Designing a nanobody against a Streptomyces head-to-tail stopper

A glutamate on one strand of the target, a head-to-tail stopper from Streptomyces, is the landmark of this site: it lies near a phenylalanine, among loops rich in acidic side chains. The binder is a nanobody, and both chains are numbered sequentially, without an antibody numbering scheme.

Target sequence: MTVTIWLDGRQTQRCGESFRPGDVVEWQVVEADAEDDADVVGAGRAADIDFREERHGGAGEEGASIRVKAEAVVEVHCRYEVAGDGVGYPVPGSTELVSVERADGWAAERPGATFRGYLVAAEPVAG

Starting nanobody: EVQLVESGGGVVQPGGSLRLSCVASRISLSETSMAWYRQTPGNQRDWLATITRKGRIFYADSVKGRFTVSRDNAKNTVYLQMNSLRPEDTALYYCRDFLFGYWGQGTLVTVSS

The structures are computed, and the effect of each mutation is inferred from a prediction of the interface rather than measured. Each variant is built on the best design so far, the incumbent, and compared with it. Mutations always refer to the binder.

1. In CDR2, F58 rests against target M1, T2, V3 and P124. Would the F58->L variant be a stronger or a weaker candidate for binding? Result: weaker, the prediction suggests. The variant finds no reliable placement on the target. Leucine is still hydrophobic, but it probably cannot cover this patch as a broad, flat ring does.

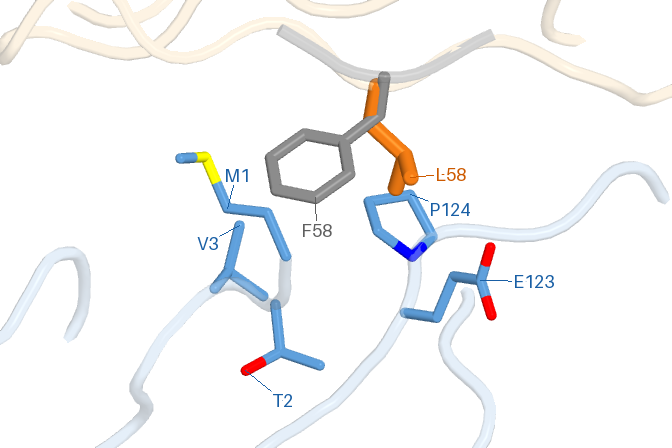
F58->L laid onto the incumbent's pose near target M1, T2, V3 and P124, with the old side chain gray, the new one orange and target residues blue. Only one of the repeated predictions is pictured each time, with dashes for its possible hydrogen bonds; only those that persist from model to model count as bonds in the text.

2. S33 in CDR1 hydrogen-bonds to target E31 through both side chain and backbone, and touches target F51. F100 in CDR3 leans on target E61 and E62. Do S33->N and F100->L together compromise recognition? Result: yes, predicted recognition suffers. No dependable complex emerges. Asparagine may crowd a tight spot, or leucine may offer too little surface; the pair cannot tell us which.

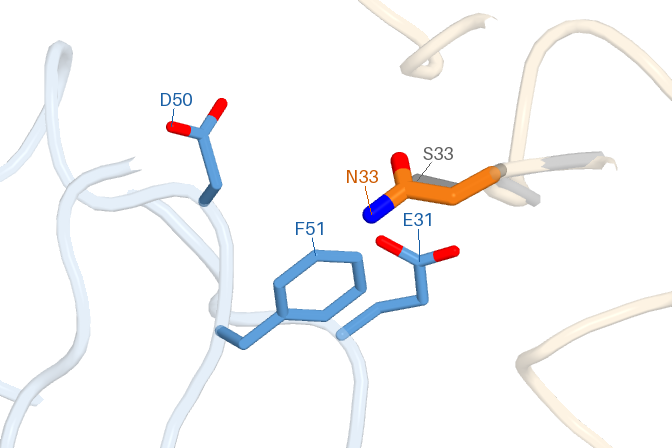
S33->N laid onto the incumbent's pose, beside target E31, D50 and F51.

3. R56 in CDR2 touches target M1 and forms a salt bridge with target D50. Claim: the R56->L variant is a better binder than the incumbent. Agree or disagree? Result: disagree; it is predicted to bind worse. Its position on the target becomes uncertain. Leucine could suit a neighbouring methionine, but it leaves the aspartate without this positive partner, the likely cost.

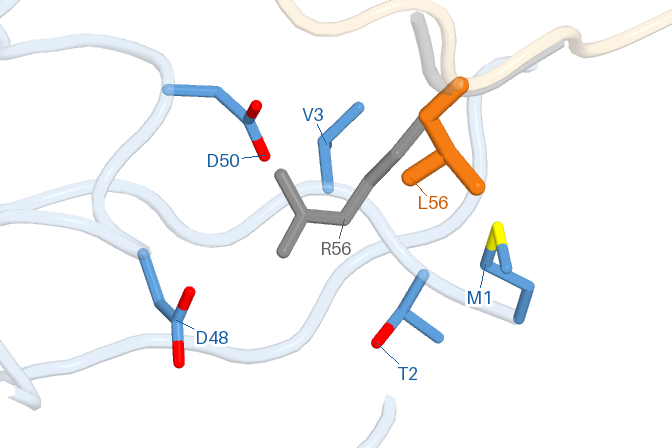
R56->L laid onto the incumbent's pose, near target M1, T2 and D50.

4. T32 in CDR1 only grazes target E31, while R96 in CDR3 hydrogen-bonds to the backbone of target S65. If T32->R and R96->I were adopted, would they be worth keeping? Result: no, predicted binding declines, and no clear arrangement forms. Net charge is unchanged, so placement may matter: isoleucine cannot make the side-chain bond of R96. The bulky new arginine could also be responsible.

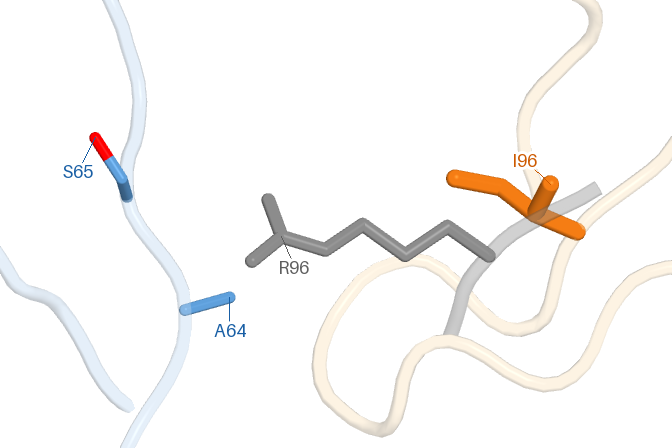
R96->I beside target A64 and S65.

5. K54 in CDR2 hydrogen-bonds to the backbone of target A47 and I49, and F98 in CDR3 nestles against target F51, A64 and I66. Imagine a binder differing from the incumbent only by K54->A and F98->S. How would its affinity compare? Result: lower affinity is expected. The model cannot dock it convincingly. A polar anchor and a hydrophobic one disappear together, and either loss might suffice.

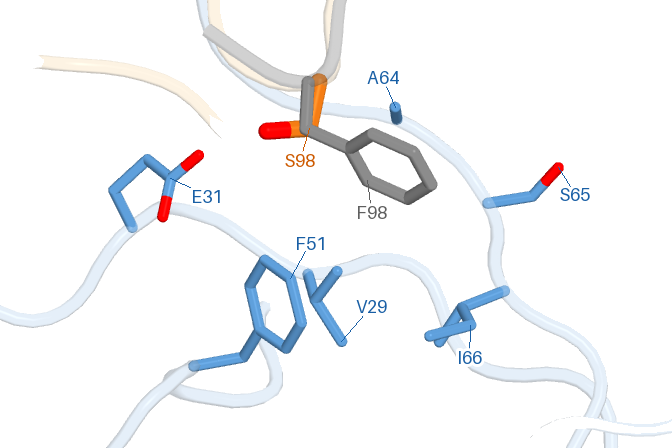
F98->S laid onto the incumbent's pose, facing target F51, A64 and I66.

6. Consider F98 alone, with its ring against target F51, A64 and I66. Is F98->M likely to strengthen binding? Result: no, it is predicted to weaken it. Again the binder has no settled position. Methionine keeps the hydrophobic character, which suggests that this surface also wants the shape and rigidity of a ring.

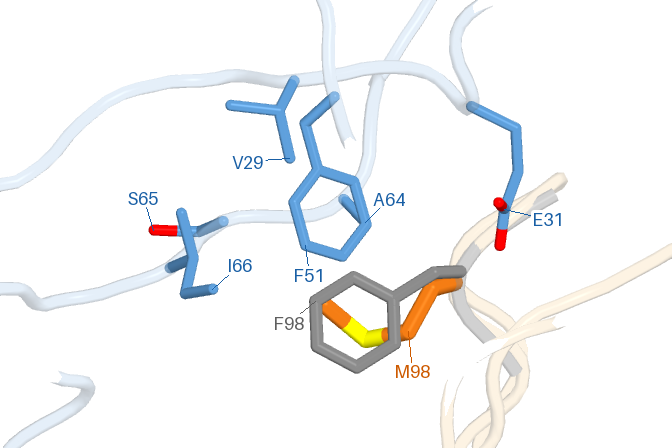
F98->M near target V29, F51, A64 and I66.

7. F58 covers target M1, T2, V3 and P124, and F100 lies along target E61 and E62. Would a variant with F58->H and F100->V be a stronger or a weaker candidate? Result: weaker, by prediction, with no trustworthy geometry. Histidine keeps a ring, though a smaller and more polar one, and valine shortens the reach of position 100. Either could loosen the fit.

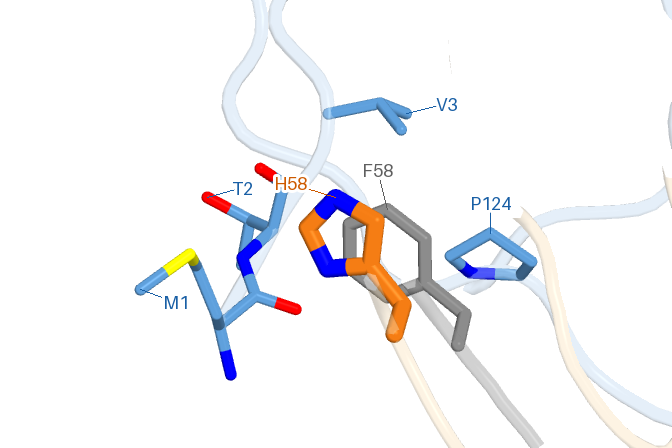
F58->H beside target M1, T2, V3 and P124.

8. L99 in CDR3 meets the target through a main-chain hydrogen bond with G63. Does L99->R compromise recognition? Result: no, predicted recognition improves greatly, and this variant becomes the incumbent. R99 lies against target E31 and forms a salt bridge with target D33. Binder R53 shifts its own salt bridge from D33 to E31, and binder F98 reaches target V29, although a few hydrogen bonds to the target backbone are lost or exchanged. The likely gain is that two neighbouring acids now each have an arginine partner.

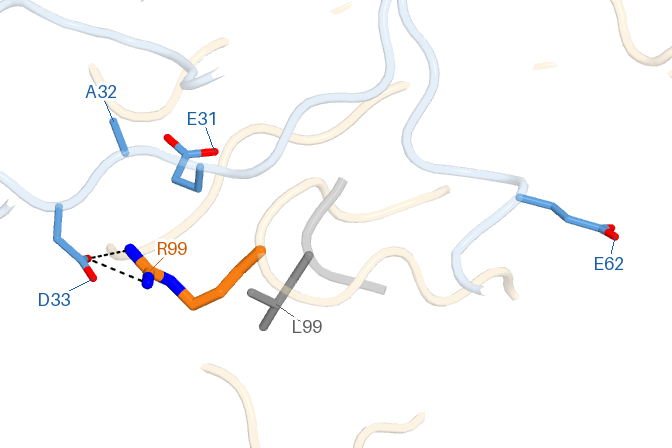
L99->R beside target E31, A32 and D33.

9. In the new incumbent, neither T50 in CDR2 nor G101 in CDR3 keeps a steady hold on the target. Claim: the variant with T50->I and G101->L is a better binder. Agree or disagree? Result: agree, it is predicted to bind better, and both mutations are carried forward. I50 meets target P124, while L101 settles against target V30, G63 and A64. Binder R96 gains a salt bridge with target E61, and framework residues D46 and W47 bond to the backbone of the target's tail. Filling unused space with hydrophobic side chains plausibly helps, though the credit cannot be divided.

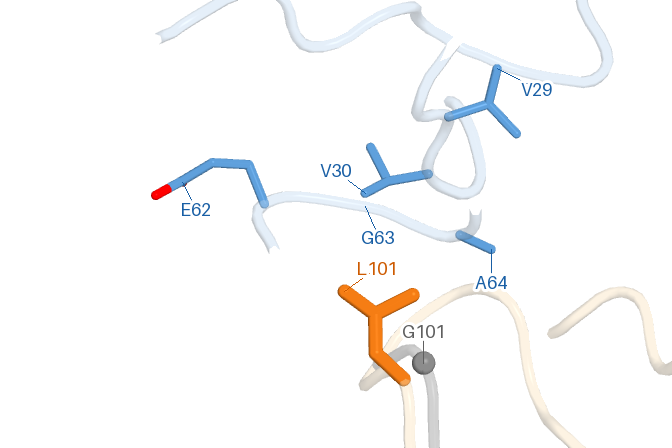
G101->L near target V30, G63 and A64.

10. S33 still bonds to target E31 and touches target F51. F98 now contacts target V29, F51 and A64, with a main-chain bond to E31. If S33->A and F98->M were adopted, would they be worth keeping? Result: no, predicted binding falls sharply. A33 loses the side-chain bond, M98 no longer reaches V29, and binder I50 lets go of target P124. The two framework bonds to the tail also vanish. Variant 6 makes methionine a suspect, but does not clear alanine.

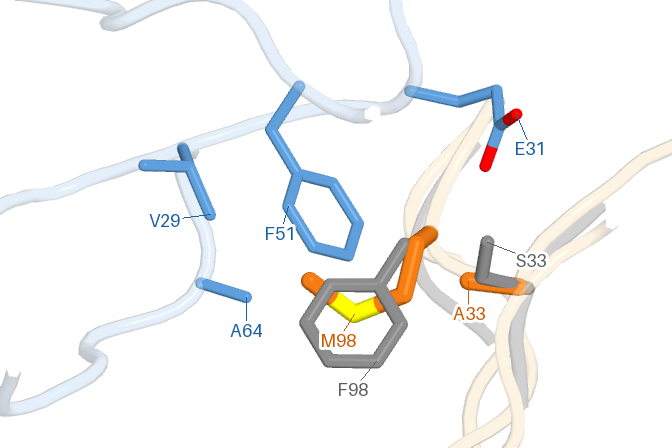
F98->M and S33->A among target V29, E31, F51 and A64.

11. T32 brushes target E31, and L101 sits against target V30, G63 and A64. Imagine changing only T32->Q and L101->N. How would affinity compare? Result: the modelled affinity is lower. Q32 remains marginal, while N101 leaves leucine's patch for target A59. New hydrogen bonds to the target backbone appear elsewhere, but binder R96 and R99 lose their salt bridges. A polar amide may suit that patch poorly, although the glutamine could contribute too.

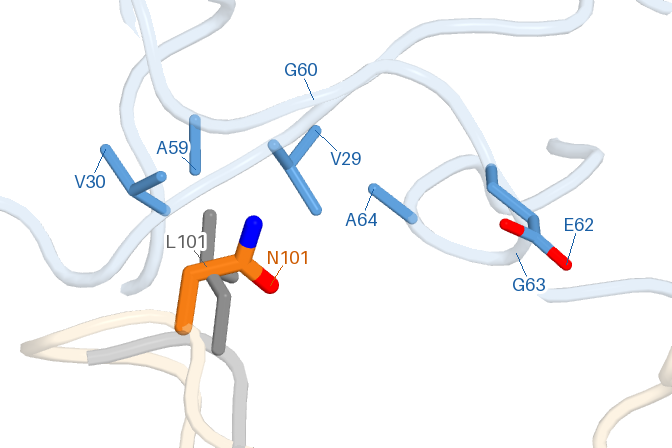
L101->N near target V30, A59, G63 and A64.

12. F58 spans target M1, T2, V3 and P124, and F98 contacts target V29, F51 and A64. Are F58->P and F98->L likely to strengthen binding? Result: no, they are predicted to weaken it severely. No credible bound arrangement remains. Two aromatic contacts go at once, and proline, which lacks a backbone NH, may also distort the binder's strand.

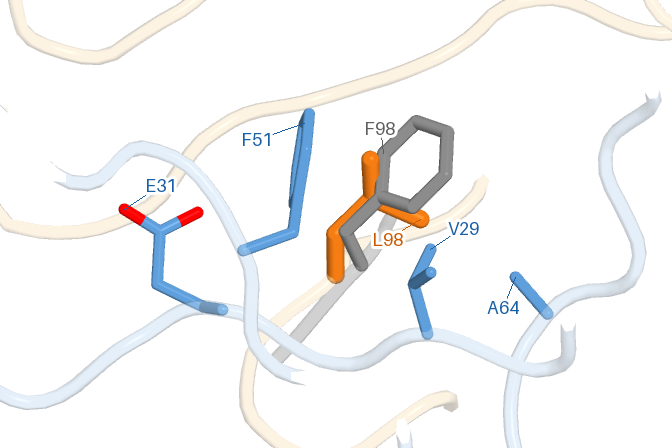
F98->L beside target V29, E31, F51 and A64.

13. The incumbent has changed since variant 1, but F58 still covers target M1, T2, V3 and P124. Would F58->L now make a stronger or a weaker candidate? Result: weaker again in the prediction. This time the complex holds, and leucine touches the same residues, while binder W47 loses its bond to the backbone of target V125. The contacts explain little here; presumably the same neighbours are covered less snugly.

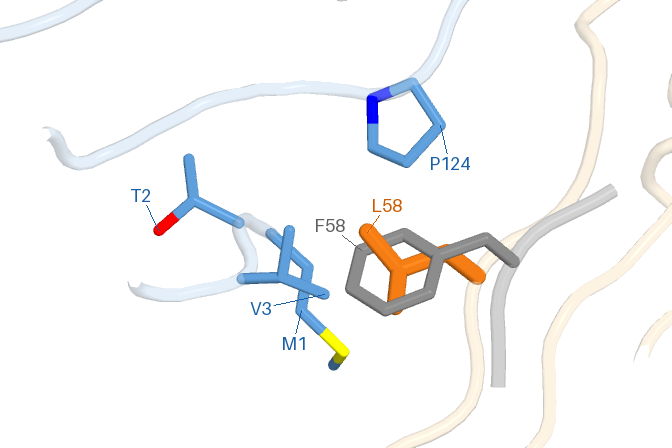
F58->L against target M1, T2, V3 and P124.

14. S33 bonds to target E31, and both S33 and F98 touch target F51. Do S33->D and F98->I compromise recognition? Result: yes, predicted recognition is badly compromised, and the binder's placement becomes unreliable. Aspartate would put a negative charge beside a glutamate, and branched isoleucine is a poor copy of a flat ring. Both are plausible causes.

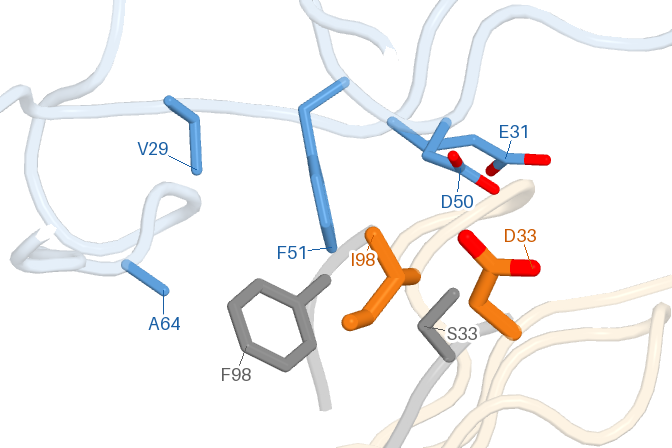
F98->I and S33->D near target V29, E31, D50 and F51.

15. L101 contacts target V30, G63 and A64. Claim: the L101->I variant is a better binder than the incumbent. Agree or disagree? Result: disagree; predicted binding is about equal, and leucine stays. I101 keeps only V30. Binder R96 trades its salt bridge for bonds to the backbone of target G63 and A64, and binder W103 bonds to target E61. These gains and losses seem to balance.

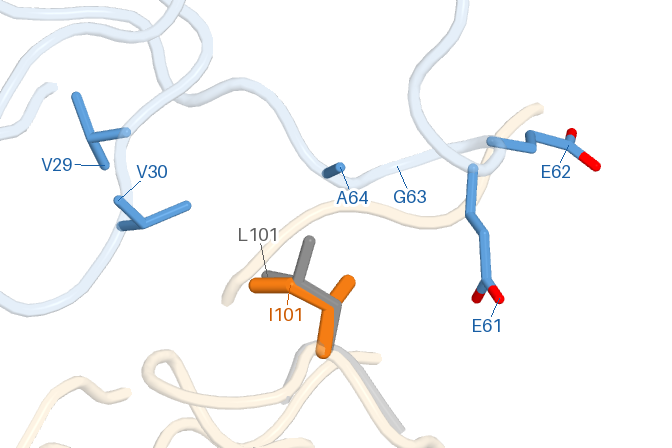
L101->I near target V30, G63 and A64.

16. S33 bonds to target E31. R56 touches target M1, bonds to the backbone of target T2 and pairs with target D50. If S33->A and R56->K were adopted, would they be worth keeping? Result: yes, predicted binding improves, and both enter the incumbent. A33 keeps the backbone bond to E31 and the contact with target F51. K56 preserves arginine's interactions and also lies against D50. That added contact may help, but neither mutation is isolated, and the contacts do not fully explain the gain. The framework bonds to the tail disappear here too, so methionine looks the likelier cause of the decline in variant 10.

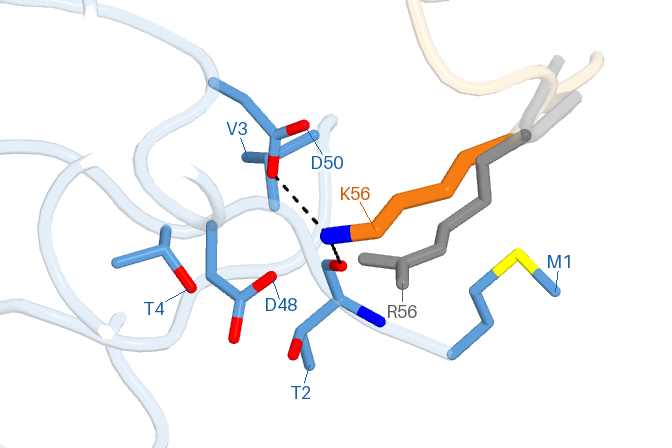
R56->K near target M1, T2 and D50.

17. I50 and F58 both touch target P124, and F58 extends over target M1, T2 and V3. Imagine changing only I50->T and F58->L. How would affinity compare? Result: much lower affinity is predicted, with no well-defined complex. Leucine alone cost less in variant 13, so thinning both contacts with the proline may compound the damage, though the incumbent differed then.

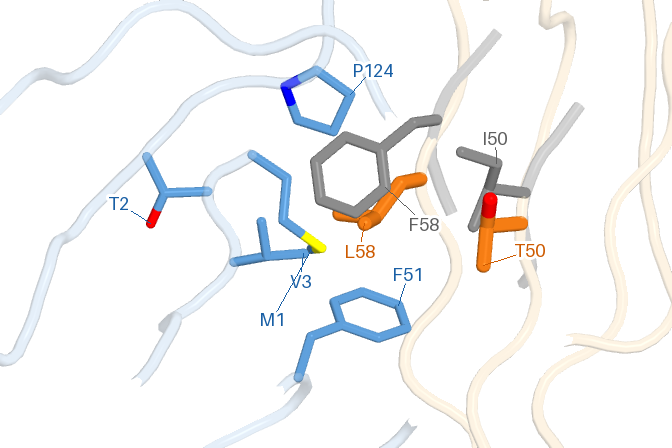
F58->L and I50->T near target M1, V3 and P124.

18. I50 rests on target P124, while F98 contacts target V29, F51 and A64. Are I50->T and F98->M likely to strengthen binding? Result: no, a large weakening is predicted. The model gives no firm placement. Methionine has accompanied a decline each time, and restoring threonine probably removes hydrophobic support from a second part of the site.

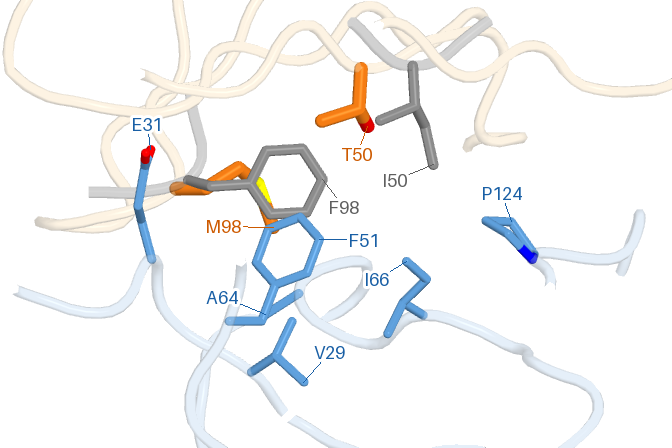
F98->M and I50->T near target V29, F51, A64 and P124.

19. F58 lies across target M1, T2, V3 and P124. Would the F58->T variant be a stronger or a weaker candidate? Result: weaker, as modelled. T58 reaches only P124. Binder W47 regains its bond to target V125, but binder I50 loses target P124 and binder R99 loses its salt bridge with target D33. A short polar side chain apparently leaves the patch uncovered and unsettles more distant contacts.

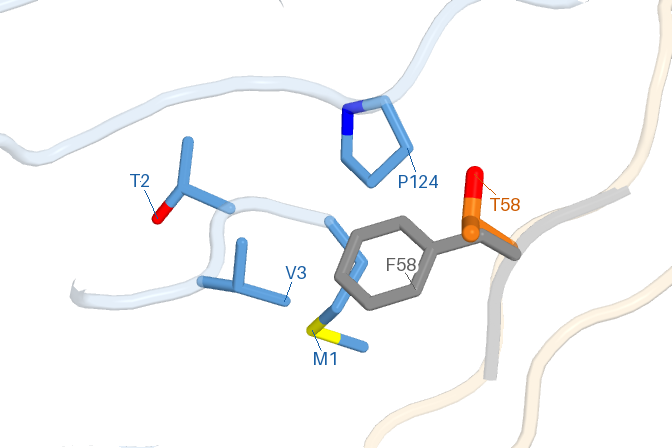
F58->T beside target M1, T2, V3 and P124.

The best design overall is variant 16, which carries S33->A, T50->I, R56->K, L99->R and G101->L. Its interface is modelled with confidence, and it is predicted to bind far better than the starting nanobody.

Final nanobody: EVQLVESGGGVVQPGGSLRLSCVASRISLSETAMAWYRQTPGNQRDWLAIITRKGKIFYADSVKGRFTVSRDNAKNTVYLQMNSLRPEDTALYYCRDFRFLYWGQGTLVTVSS

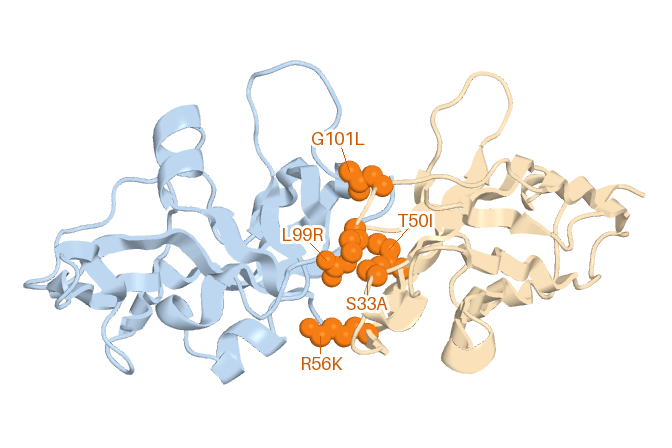
The whole final complex, with the target pale blue, the binder pale orange and side chains that differ from the start as orange spheres.

What does this target want from a binder? The predictions favor two aromatic anchors: F58 over target M1, T2, V3 and P124, and F98 against target V29, F51 and A64. Every variant replacing either fares worse, even with another hydrophobic residue.

They also favor positive side chains placed opposite the target's acids. R99, facing target D33, gives the clearest gain from a single mutation. Binder R53 pairs with target E31, K54 with target D48, K56 with target D50 and R96 with target E61. Position 56 accepts lysine or arginine, while leucine fares worse.

Around these, the predictions favor aliphatic side chains: isoleucine at binder position 50 against target P124, and leucine or isoleucine at 101. Position 33 appears to suit a small residue, serine or alanine. Avoid giving up the rings or the charge at 56. On the weaker evidence of paired mutations, also avoid asparagine or aspartate at 33, polar residues at 50 and 101, and smaller replacements for F100.